A histidine on a loop of the target, flanked by alanine and valine, marks the site where this nanobody is modelled to sit. The target is an NAD(P)H-binding protein from an Actinomycetes bacterium, and the site combines loops and helices that present nonpolar side chains, exposed backbone and glutamates.

Target sequence: MSDSFNEGVRMSRIVVFGGSGYAGQHIVAEAVKRGHEVTSVTRSEPATPVVGAQHVTGSIYDAELLAQLSLDADVFLSSVPSHSGGQQLPSALPHLVEICIKHGIRFGVIGGAGSLLVEEGGLELRVAFADVLPAESMPEINTHAELLQDLRDTPSEFDWFFLSPALAFGAHVPGEHLHVYRIGGDVMLKDAEGNSAISGTDFADAVLDELEHHTHRRARFSVAY

Starting nanobody (VHH) sequence: QLQLVESGGGLVQAGGSLRLSCTASGSTFVMGWFRQGPGKEREFVASINSVLGITYYADSVKGRFTISRDNAKNTLYLQMNSLKSEDTAVYYCAADDYMGAYGEYKHWGKGTRVTVSS

Co-folded model of the target and the binder:
């Protein structure tokens, strides 16, 4: 099939906060590969910056930096931990809402899997498995779940999405680039064997597909094989 | 601060078996094994998570290696059977102590050396 509309595809100006983390680095690399203008924002200079992306040292909590970045951005994407430098991501949300609405910027969050439901009508993963999850990780997990509810409560003009990865996501998942994935909502996706997994590279495909196709507005969705 | 201590490495003849252990000082979300052979980059070997007990294996070790975990002891095992010379490497235990969007192994052991002789 010929893609006769390639000439009409417009470059997006994407700001990725946390672009040197596991998810962030794959997202930045895929965005560059697809021809977008990418700014990776990290709290310190990355050891291995992604070629073709602009790097800015800074923080999602820095109002002056956000104001500056907002002048030339179509998308702000958060791939940061929910806790950093004594601050929590929900505390940044009121200002992000204000600046994104003002400048017509879409806000995306690479969220956690902890707020996904184990099954329809069931408990969230973070509740159902609280007794086996590390206690020291629960603040991070719970704050991302809190952020999802905070996003749902924002004004209707705020164009957001929250993308939850599969349960098995990270360096422990083989780094295959299969170019396929399924899309789900609030219930954790499982395959026929009961597995829930996605690679970093296929997850980045899903992020960029969403940025390009705009299929979710003011919604959480999830992706897995 | 989570600590990971590997043991069980050594010299073994091709076709032989070896069992690696890794003890964690606290609870983990995912534990796994990586290895780095001479002149090669570190590569994934196997992982297991605490939530569903789901295991993953690199294609090069499927059917020969078995990962398992004793949650009561916070101990990870790698049973390596039918060893080949290409399995020669330093084997590292790694752990991710939270379930989140970042999927990073934040904790690493110092490694245990496995040498497979012909």
């Amino acid at each position: 099939m010929s893609d006769s509309f390639n000439e009409g595809v417009r470059m997006s100006r994407i700001v990725v906060f946390g672009g040197s983390g596991y998810a962030g680095q794959h997202i930045v690399a895929e965005a560059v590969k697809r021809g977008h203008e990418v700014t990776s924002v990290t709290r310190s200079e990355p050891a291995t910056p992604v070629v073709g992306a602009q790097h800015v040292t800074g923080s999602i909590y820095d109002a002056e930096l956000l104001a500056q970045l907002s002048l030339d951005a179509d998308v702000f994407l958060s791939s940061v931990p929910s806790h950093s430098g004594g601050q929590q991501l929900p505390s940044a949300l009121p200002h992000l809402v204000e600046i994104c609405i003002k400048h017509g910027i879409r806000f995306g969050v690479i969220g956690g899997a902890g707020s996904l439901l184990v099954e329809e009508g069931g408990l969230e993963l973070r509740v159902a498995f609280a007794d086996v999850l590390p206690a020291e990780s629960m603040p991070e997990i719970n704050t991302h779940a809190e952020l999802l509810q905070d996003l749902r409560d924002t004004p209707s003009e705020f164009d957001w999405f929250f993308l939850s990865p599969a349960l098995a996501f990270g360096a422990h998942v083989p780094g295959e680039h299969l170019h396929v994935y399924r899309i789900g909502g609030d219930v954790m996706l499982k395959d026929a064997e009961g597995n829930s997994a996605i690679s970093g590279t296929d997850f980045a495909d899903a992020v960029l597909d969403e940025l390009e196709h705009h299929t979710h507005r003011r919604a959480r969705f999830s992706v897995a094989y | 601060q989570l600590q990971l201590v590997e043991s069980g490495g050594g010299l073994v003849q091709a076709g032989g078996s070896l069992r690696l252990s890794c003890t964690a000082s606290g609870s983990t979300f995912v534990m796994g094994w990586f290895r780095q052979g001479p002149g090669k980059e570190r590569e994934f070997v196997a992982s297991i998570n605490s939530v569903l007990g789901i295991t993953y294996y690199a294609d090069s070790v499927k059917g020969r290696f078995t990962i398992s975990r004793d949650n009561a002891k916070n101990t990870l095992y790698l049973q390596m059977n039918s060893l080949k010379s290409e399995d020669t490497a330093v084997y590292y235990c790694a752990a991710d102590d939270y379930m989140g969007a970042y999927g990073e192994y934040k904790h690493w052991g110092k490694g245990t050396r496995v040498t497979v002789s012909s």

Nothing here has been assayed: the structures and all effects on binding are a model's predictions. Residues are numbered sequentially along each chain, not by an antibody scheme, which makes the target's histidine H172. Each candidate is made from the template, the best design so far, and compared with it. All changes are in the binder.

Problem: How does Y105F, in the binder's CDR3 loop, compare with the starting design?

Solution: The calculation has no preference, so the template stays. Tyrosine and phenylalanine both rest against target A171 and H172. Removing the hydroxyl preserves these contacts, which suggests that the ring is the useful part of this residue.

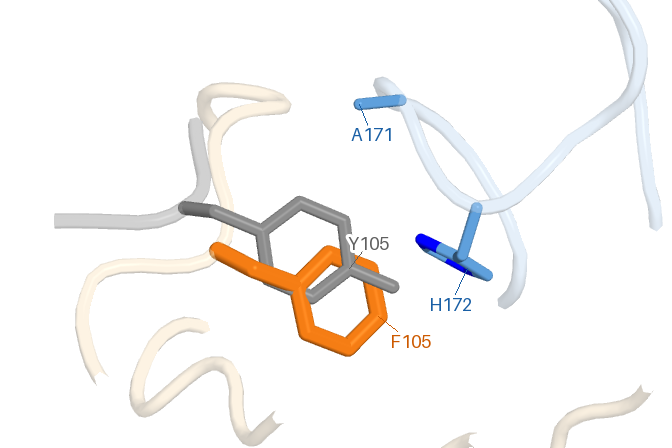
Y105F beside target A171 and H172, with the old side chain in gray, the new one in orange and target residues in blue. The close-ups each come from a single predicted structure, whose polar contacts are dashed; the discussion ignores those that don't recur across predictions.

Problem: What does A101P, a proline in the middle of CDR3, do?

Solution: It is neither favored nor disfavored, and alanine stays. A101 only grazes target A23 and F169. Proline lies against target I110, G111 and F169, and its backbone forms a hydrogen bond with that of A23. The contacts do not explain why this fuller fit brings no gain.

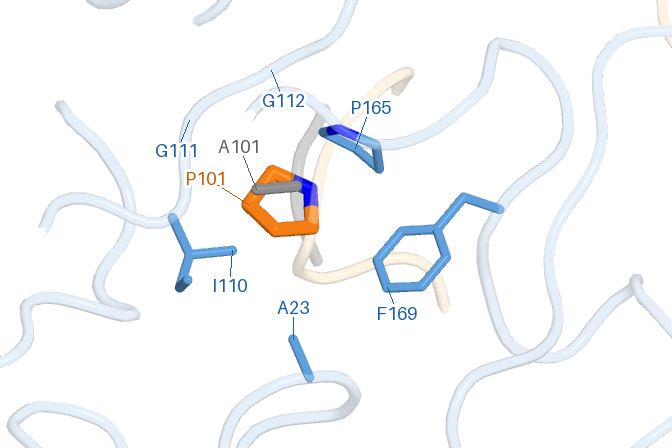
A101P with target A23, I110, G111 and F169.

Problem: Y102F removes a hydroxyl from CDR3. How does this candidate fare?

Solution: It comes out level with the template and is set aside. Y102 makes hydrogen bonds to target H144 and the backbone of V80. Phenylalanine loses them but keeps its ring against V80 and P81. The bonds may be worth little overall, since polar groups give up bonds to water when they pair at an interface.

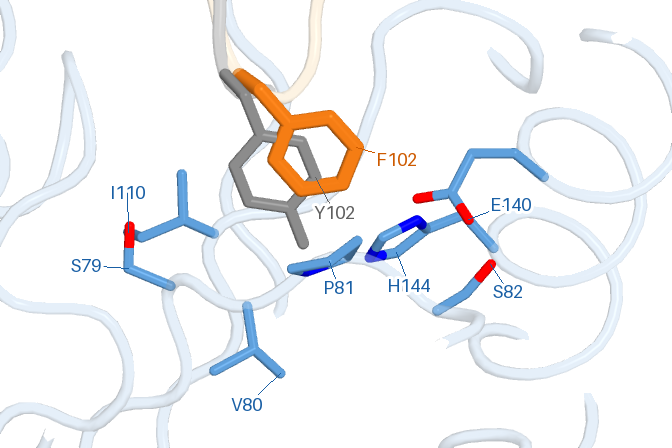
Y102F with target V80, P81, E140 and H144.

Problem: What follows from Y56A, just after CDR2?

Solution: The calculation is indifferent, and Y56 is retained. The tyrosine leans on target A168 and P174, whereas alanine scarcely reaches H172 and P174. Elsewhere, binder L52 picks up target M188. Either the ring contributes little or small adjustments make up for its loss.

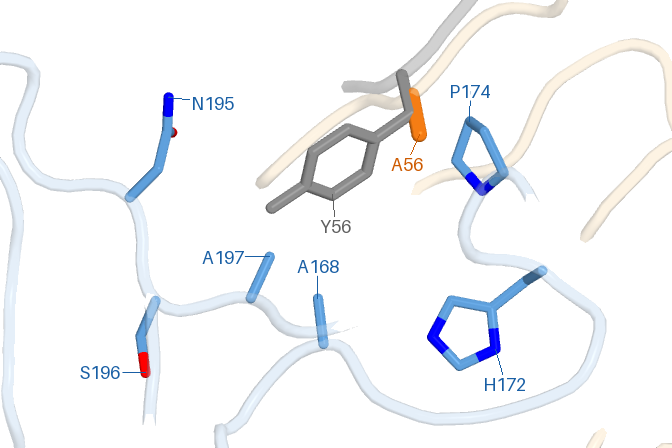
Y56A with target A168, H172 and P174.

Problem: S27D puts a negative charge in CDR1. What is the result?

Solution: The candidate ties with the template, which stays. Aspartate touches target P134 just as serine does, and binder L52 again gains target M188. The carboxylate finds no charged partner and may simply remain in water.

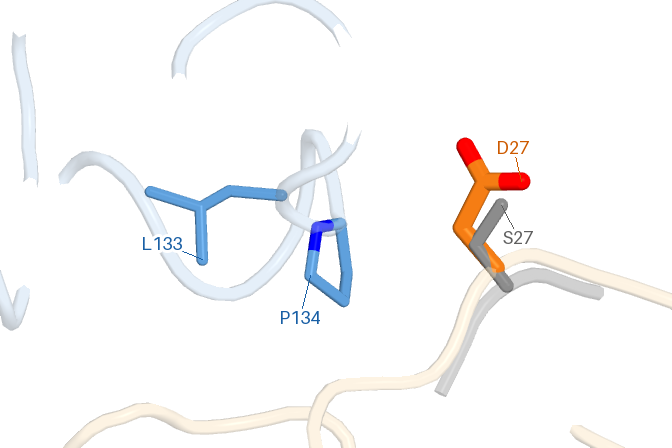
S27D beside target L133 and P134.

Problem: How does S27V, a nonpolar change at the same position, compare?

Solution: This too is neutral and is not carried forward. Valine extends the contact from target P134 to V132 and L133, while binder Y105 loses touch with target A171. With serine, aspartate and valine all faring alike, position 27 appears tolerant of quite different chemistry.

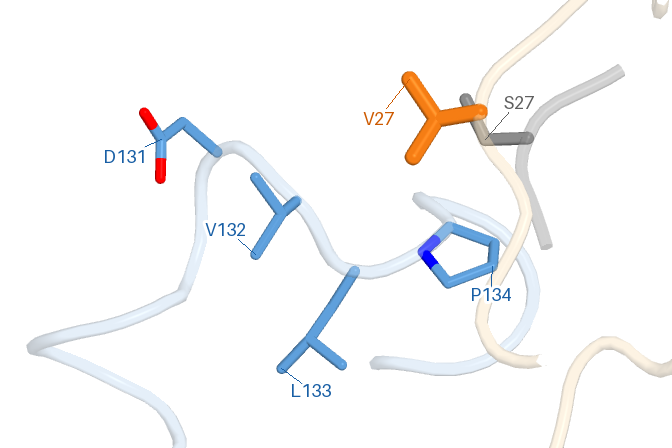
S27V beside target V132, L133 and P134.

Problem: What happens when I54Y brings an aromatic ring into CDR2?

Solution: Neither version is favored, so isoleucine stays. Tyrosine keeps the contact with target N195, adds A168 and forms a hydrogen bond to the backbone of S196. Meanwhile the backbone hydrogen bond between binder G103 and target A171 disappears, so gains and losses may cancel.

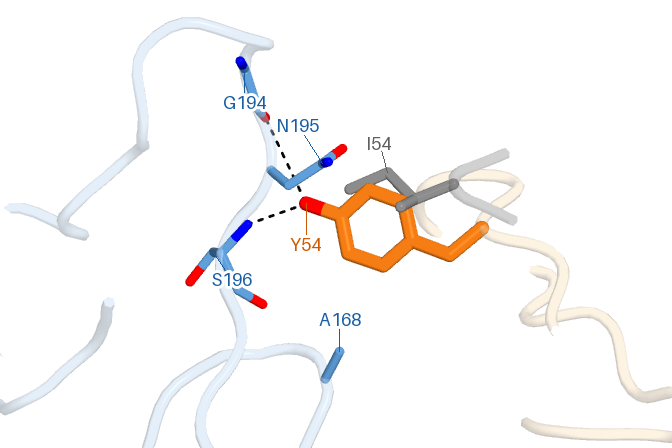
I54Y with target A168, N195 and S196.

Problem: Y98W enlarges an aromatic side chain in CDR3. Where does it rank?

Solution: It ranks about even with the template and is not kept. Both rings lie against target E140. The larger indole finds no additional partner, which is consistent with the unchanged result.

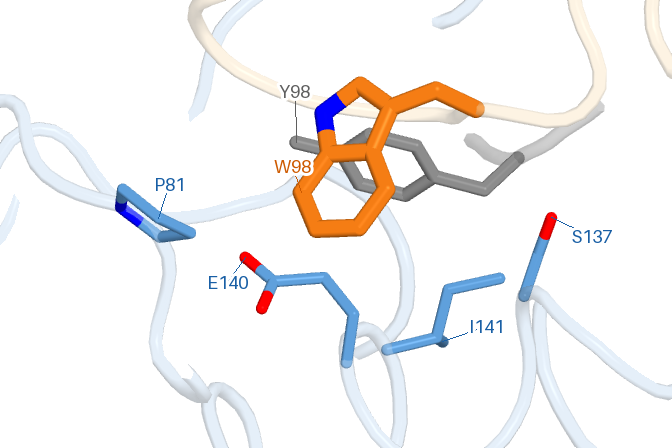
Y98W with target S137, E140 and I141.

Problem: What is the effect of D97L, near the start of CDR3?

Solution: The calculation favors it, and this candidate becomes the template. D97 makes a backbone hydrogen bond to target S137, but it also holds its negative charge close to that of target E136. Leucine gives up the hydrogen bond and settles against E136. Relief of the repulsion is the likely benefit, and the methylene groups of a glutamate also offer a surface that leucine can cover.

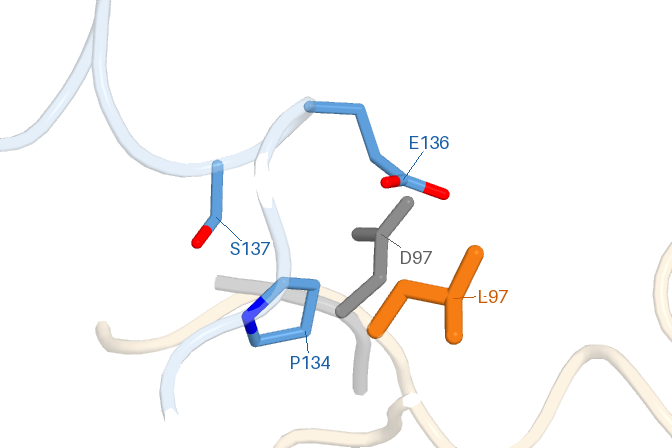
D97L with target P134, E136 and S137.

Problem: With L97 in place, how does the neighboring change D96I fare?

Solution: It is strongly favored, and the template now carries D96I/D97L. The aspartate has no stable contact with the target, whereas isoleucine presses against H172. Other CDR3 contacts appear too: binder L97 with target P134, binder M99 with target L125, and binder A101 with target F169. The backbone bond from binder G103 to target A171 is lost. A plausible reading is that isoleucine replaces a charge that is costly to bury with a nonpolar surface for the histidine, and helps the whole loop to seat.

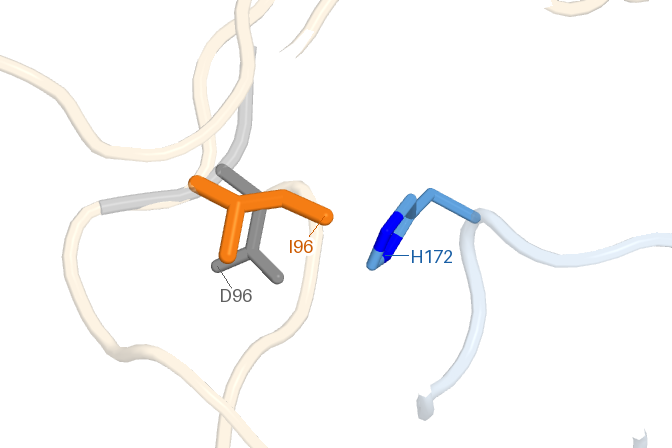
D96I beside target H172.

Problem: Y105L exchanges a CDR3 ring for a branched aliphatic side chain. What follows?

Solution: The calculation strongly disfavors it, and Y105 stays. In this template the tyrosine rests on target H172, while leucine touches A171 instead. The wider interface shifts as well. Binder I54, L97 and M99 lose target N195, P134 and L125 respectively, although binder F29, F44 and S50 gain contacts. Since phenylalanine is tolerated in the starting design, the position seems to need an aromatic ring against the histidine, and nonpolar character alone is apparently not enough.

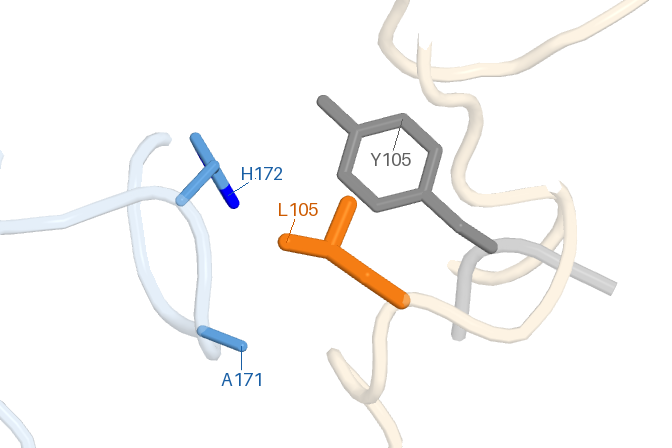
Y105L beside target A171 and H172.

Problem: How does V51Y, in CDR2, compare with the template?

Solution: It is disfavored by a wide margin and is dropped. Valine fits against the nonpolar patch of target F129, L133 and L167. Tyrosine keeps F129 and L167, trades L133 for V132 and adds a hydrogen bond to the backbone of L167. Although further contacts form elsewhere, binder F29 and L52 both lose target L167, and binder I54 loses target N195. The large ring probably displaces its neighbors from a patch that valine lets them share.

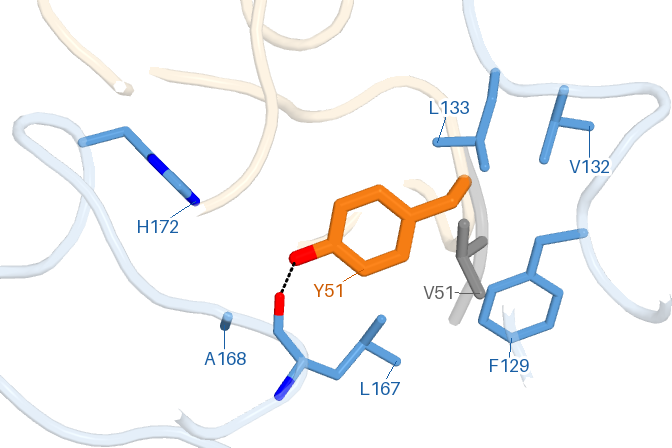
V51Y with target F129, V132, L133 and L167.

Problem: Y102N puts a small amide in place of a CDR3 ring. What is the outcome?

Solution: The calculation sees little difference, and the template is unchanged. Here Y102 lies against target S79, V80, P81, E140 and H144, with a hydrogen bond to the V80 backbone. Asparagine merely brushes P81 and E140, and binder M99 loses target L167. The contacts do not explain why so much can go at no cost, but the result agrees with Y102F: a residue with many contacts need not be essential.

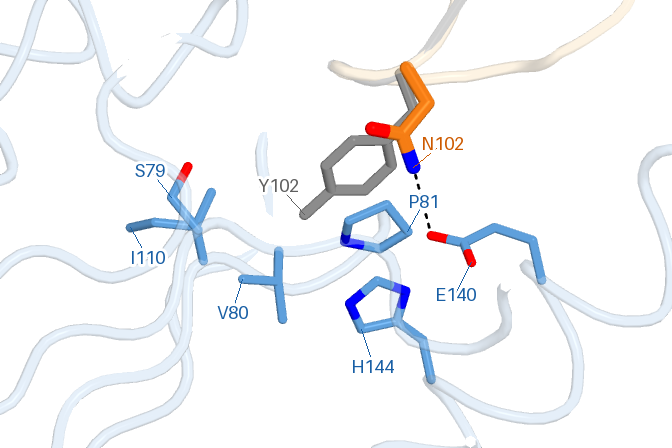
Y102N with target S79, V80, P81, E140 and H144.

Problem: What comes of A101F, which adds a ring in the middle of CDR3?

Solution: It is probably disfavored, though the result is uncertain, and alanine stays. A101 touches target F169, while phenylalanine also reaches Y22, A23, S79 and I110. Binder L52 and I54 gain contacts as well, so the contacts alone show no reason for a penalty. Given that the smaller proline is neutral in the starting design, the ring may be more than this space comfortably holds.

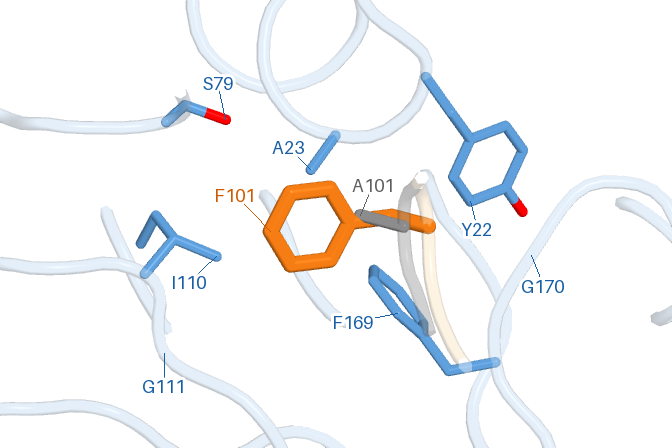
A101F with target Y22, A23, S79, I110 and F169.

Problem: L97R introduces a positive charge into CDR3. How does this candidate do?

Solution: The calculation disfavors it, so leucine is kept. Arginine forms a salt bridge with target E136 and restores the backbone hydrogen bond to S137, but gives up leucine's contact with P134. Binder M99 loses target L167, while binder F29 and L52 gain target P134 and F129 respectively. Leucine is preferred to both aspartate and arginine, which suggests that nonpolar contact suits this position more than either charge. A salt bridge may not repay the cost of stripping water from its partners.

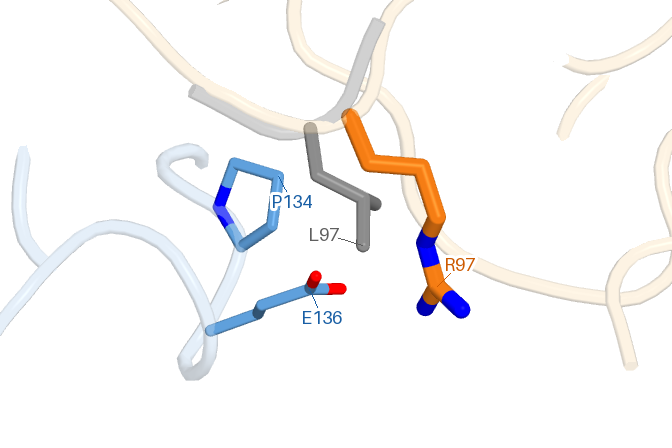
L97R beside target P134 and E136.

Problem: What happens when L52G removes a side chain from CDR2?

Solution: The change is favored by the calculation and joins the template. Leucine rests against target L167, whereas glycine only skims N195. Nearby, binder N49 gains a hydrogen bond to target H172. Glycine allows backbone conformations that are difficult for other residues, so it may let CDR2 settle with N49 facing the histidine, a benefit that could outweigh the lost leucine contact.

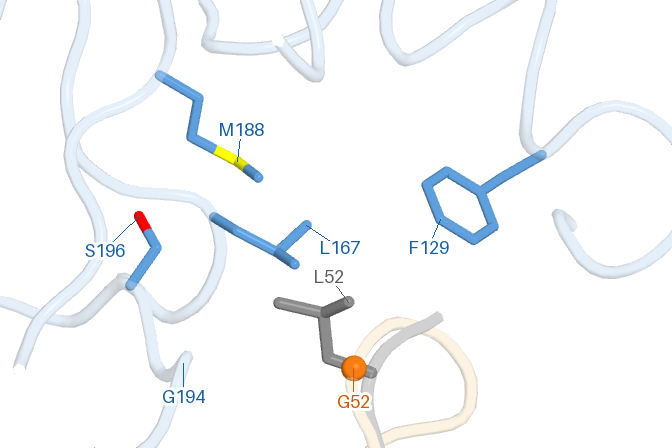
L52G with target F129, L167 and M188.

The best design overall is L52G/D96I/D97L. The calculation strongly favors it over the start, and its interface is predicted with confidence.

Final sequence: QLQLVESGGGLVQAGGSLRLSCTASGSTFVMGWFRQGPGKEREFVASINSVGGITYYADSVKGRFTISRDNAKNTLYLQMNSLKSEDTAVYYCAAILYMGAYGEYKHWGKGTRVTVSS

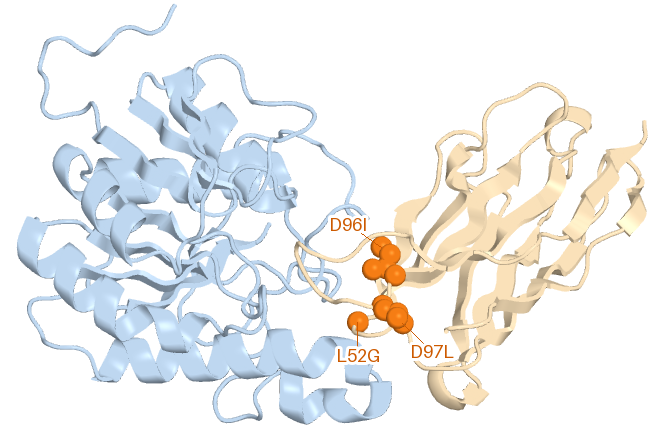
The final complex, with the target in pale blue, the binder in pale orange and the changes L52G/D96I/D97L marked by orange spheres.

The predictions favor a binder that surrounds target H172. In the final model, binder V30, I96 and Y105 lie against it and N49 forms a hydrogen bond to it. Binder position 96 does best with nonpolar isoleucine, and position 105 appears to need an aromatic ring, with or without a hydroxyl. Beside target P134 and E136, position 97 is best served by uncharged leucine.

On the nonpolar patch of target F129, L133 and L167, the predictions favor a compact valine at binder position 51, with glycine next to it at 52. Binder F29 shares that patch, and binder M99 reaches target A113, L125 and I141, though no candidate tests either residue. Binder positions 27, 54, 56, 98 and 102 accept the changes tried without a clear gain or loss.

For predicted binding, the things to avoid in the binder are aspartate at 96, either charge at 97, loss of the ring at 105, a bulky ring at 51 and probably one at 101, even where the change adds a hydrogen bond, a salt bridge or more contact.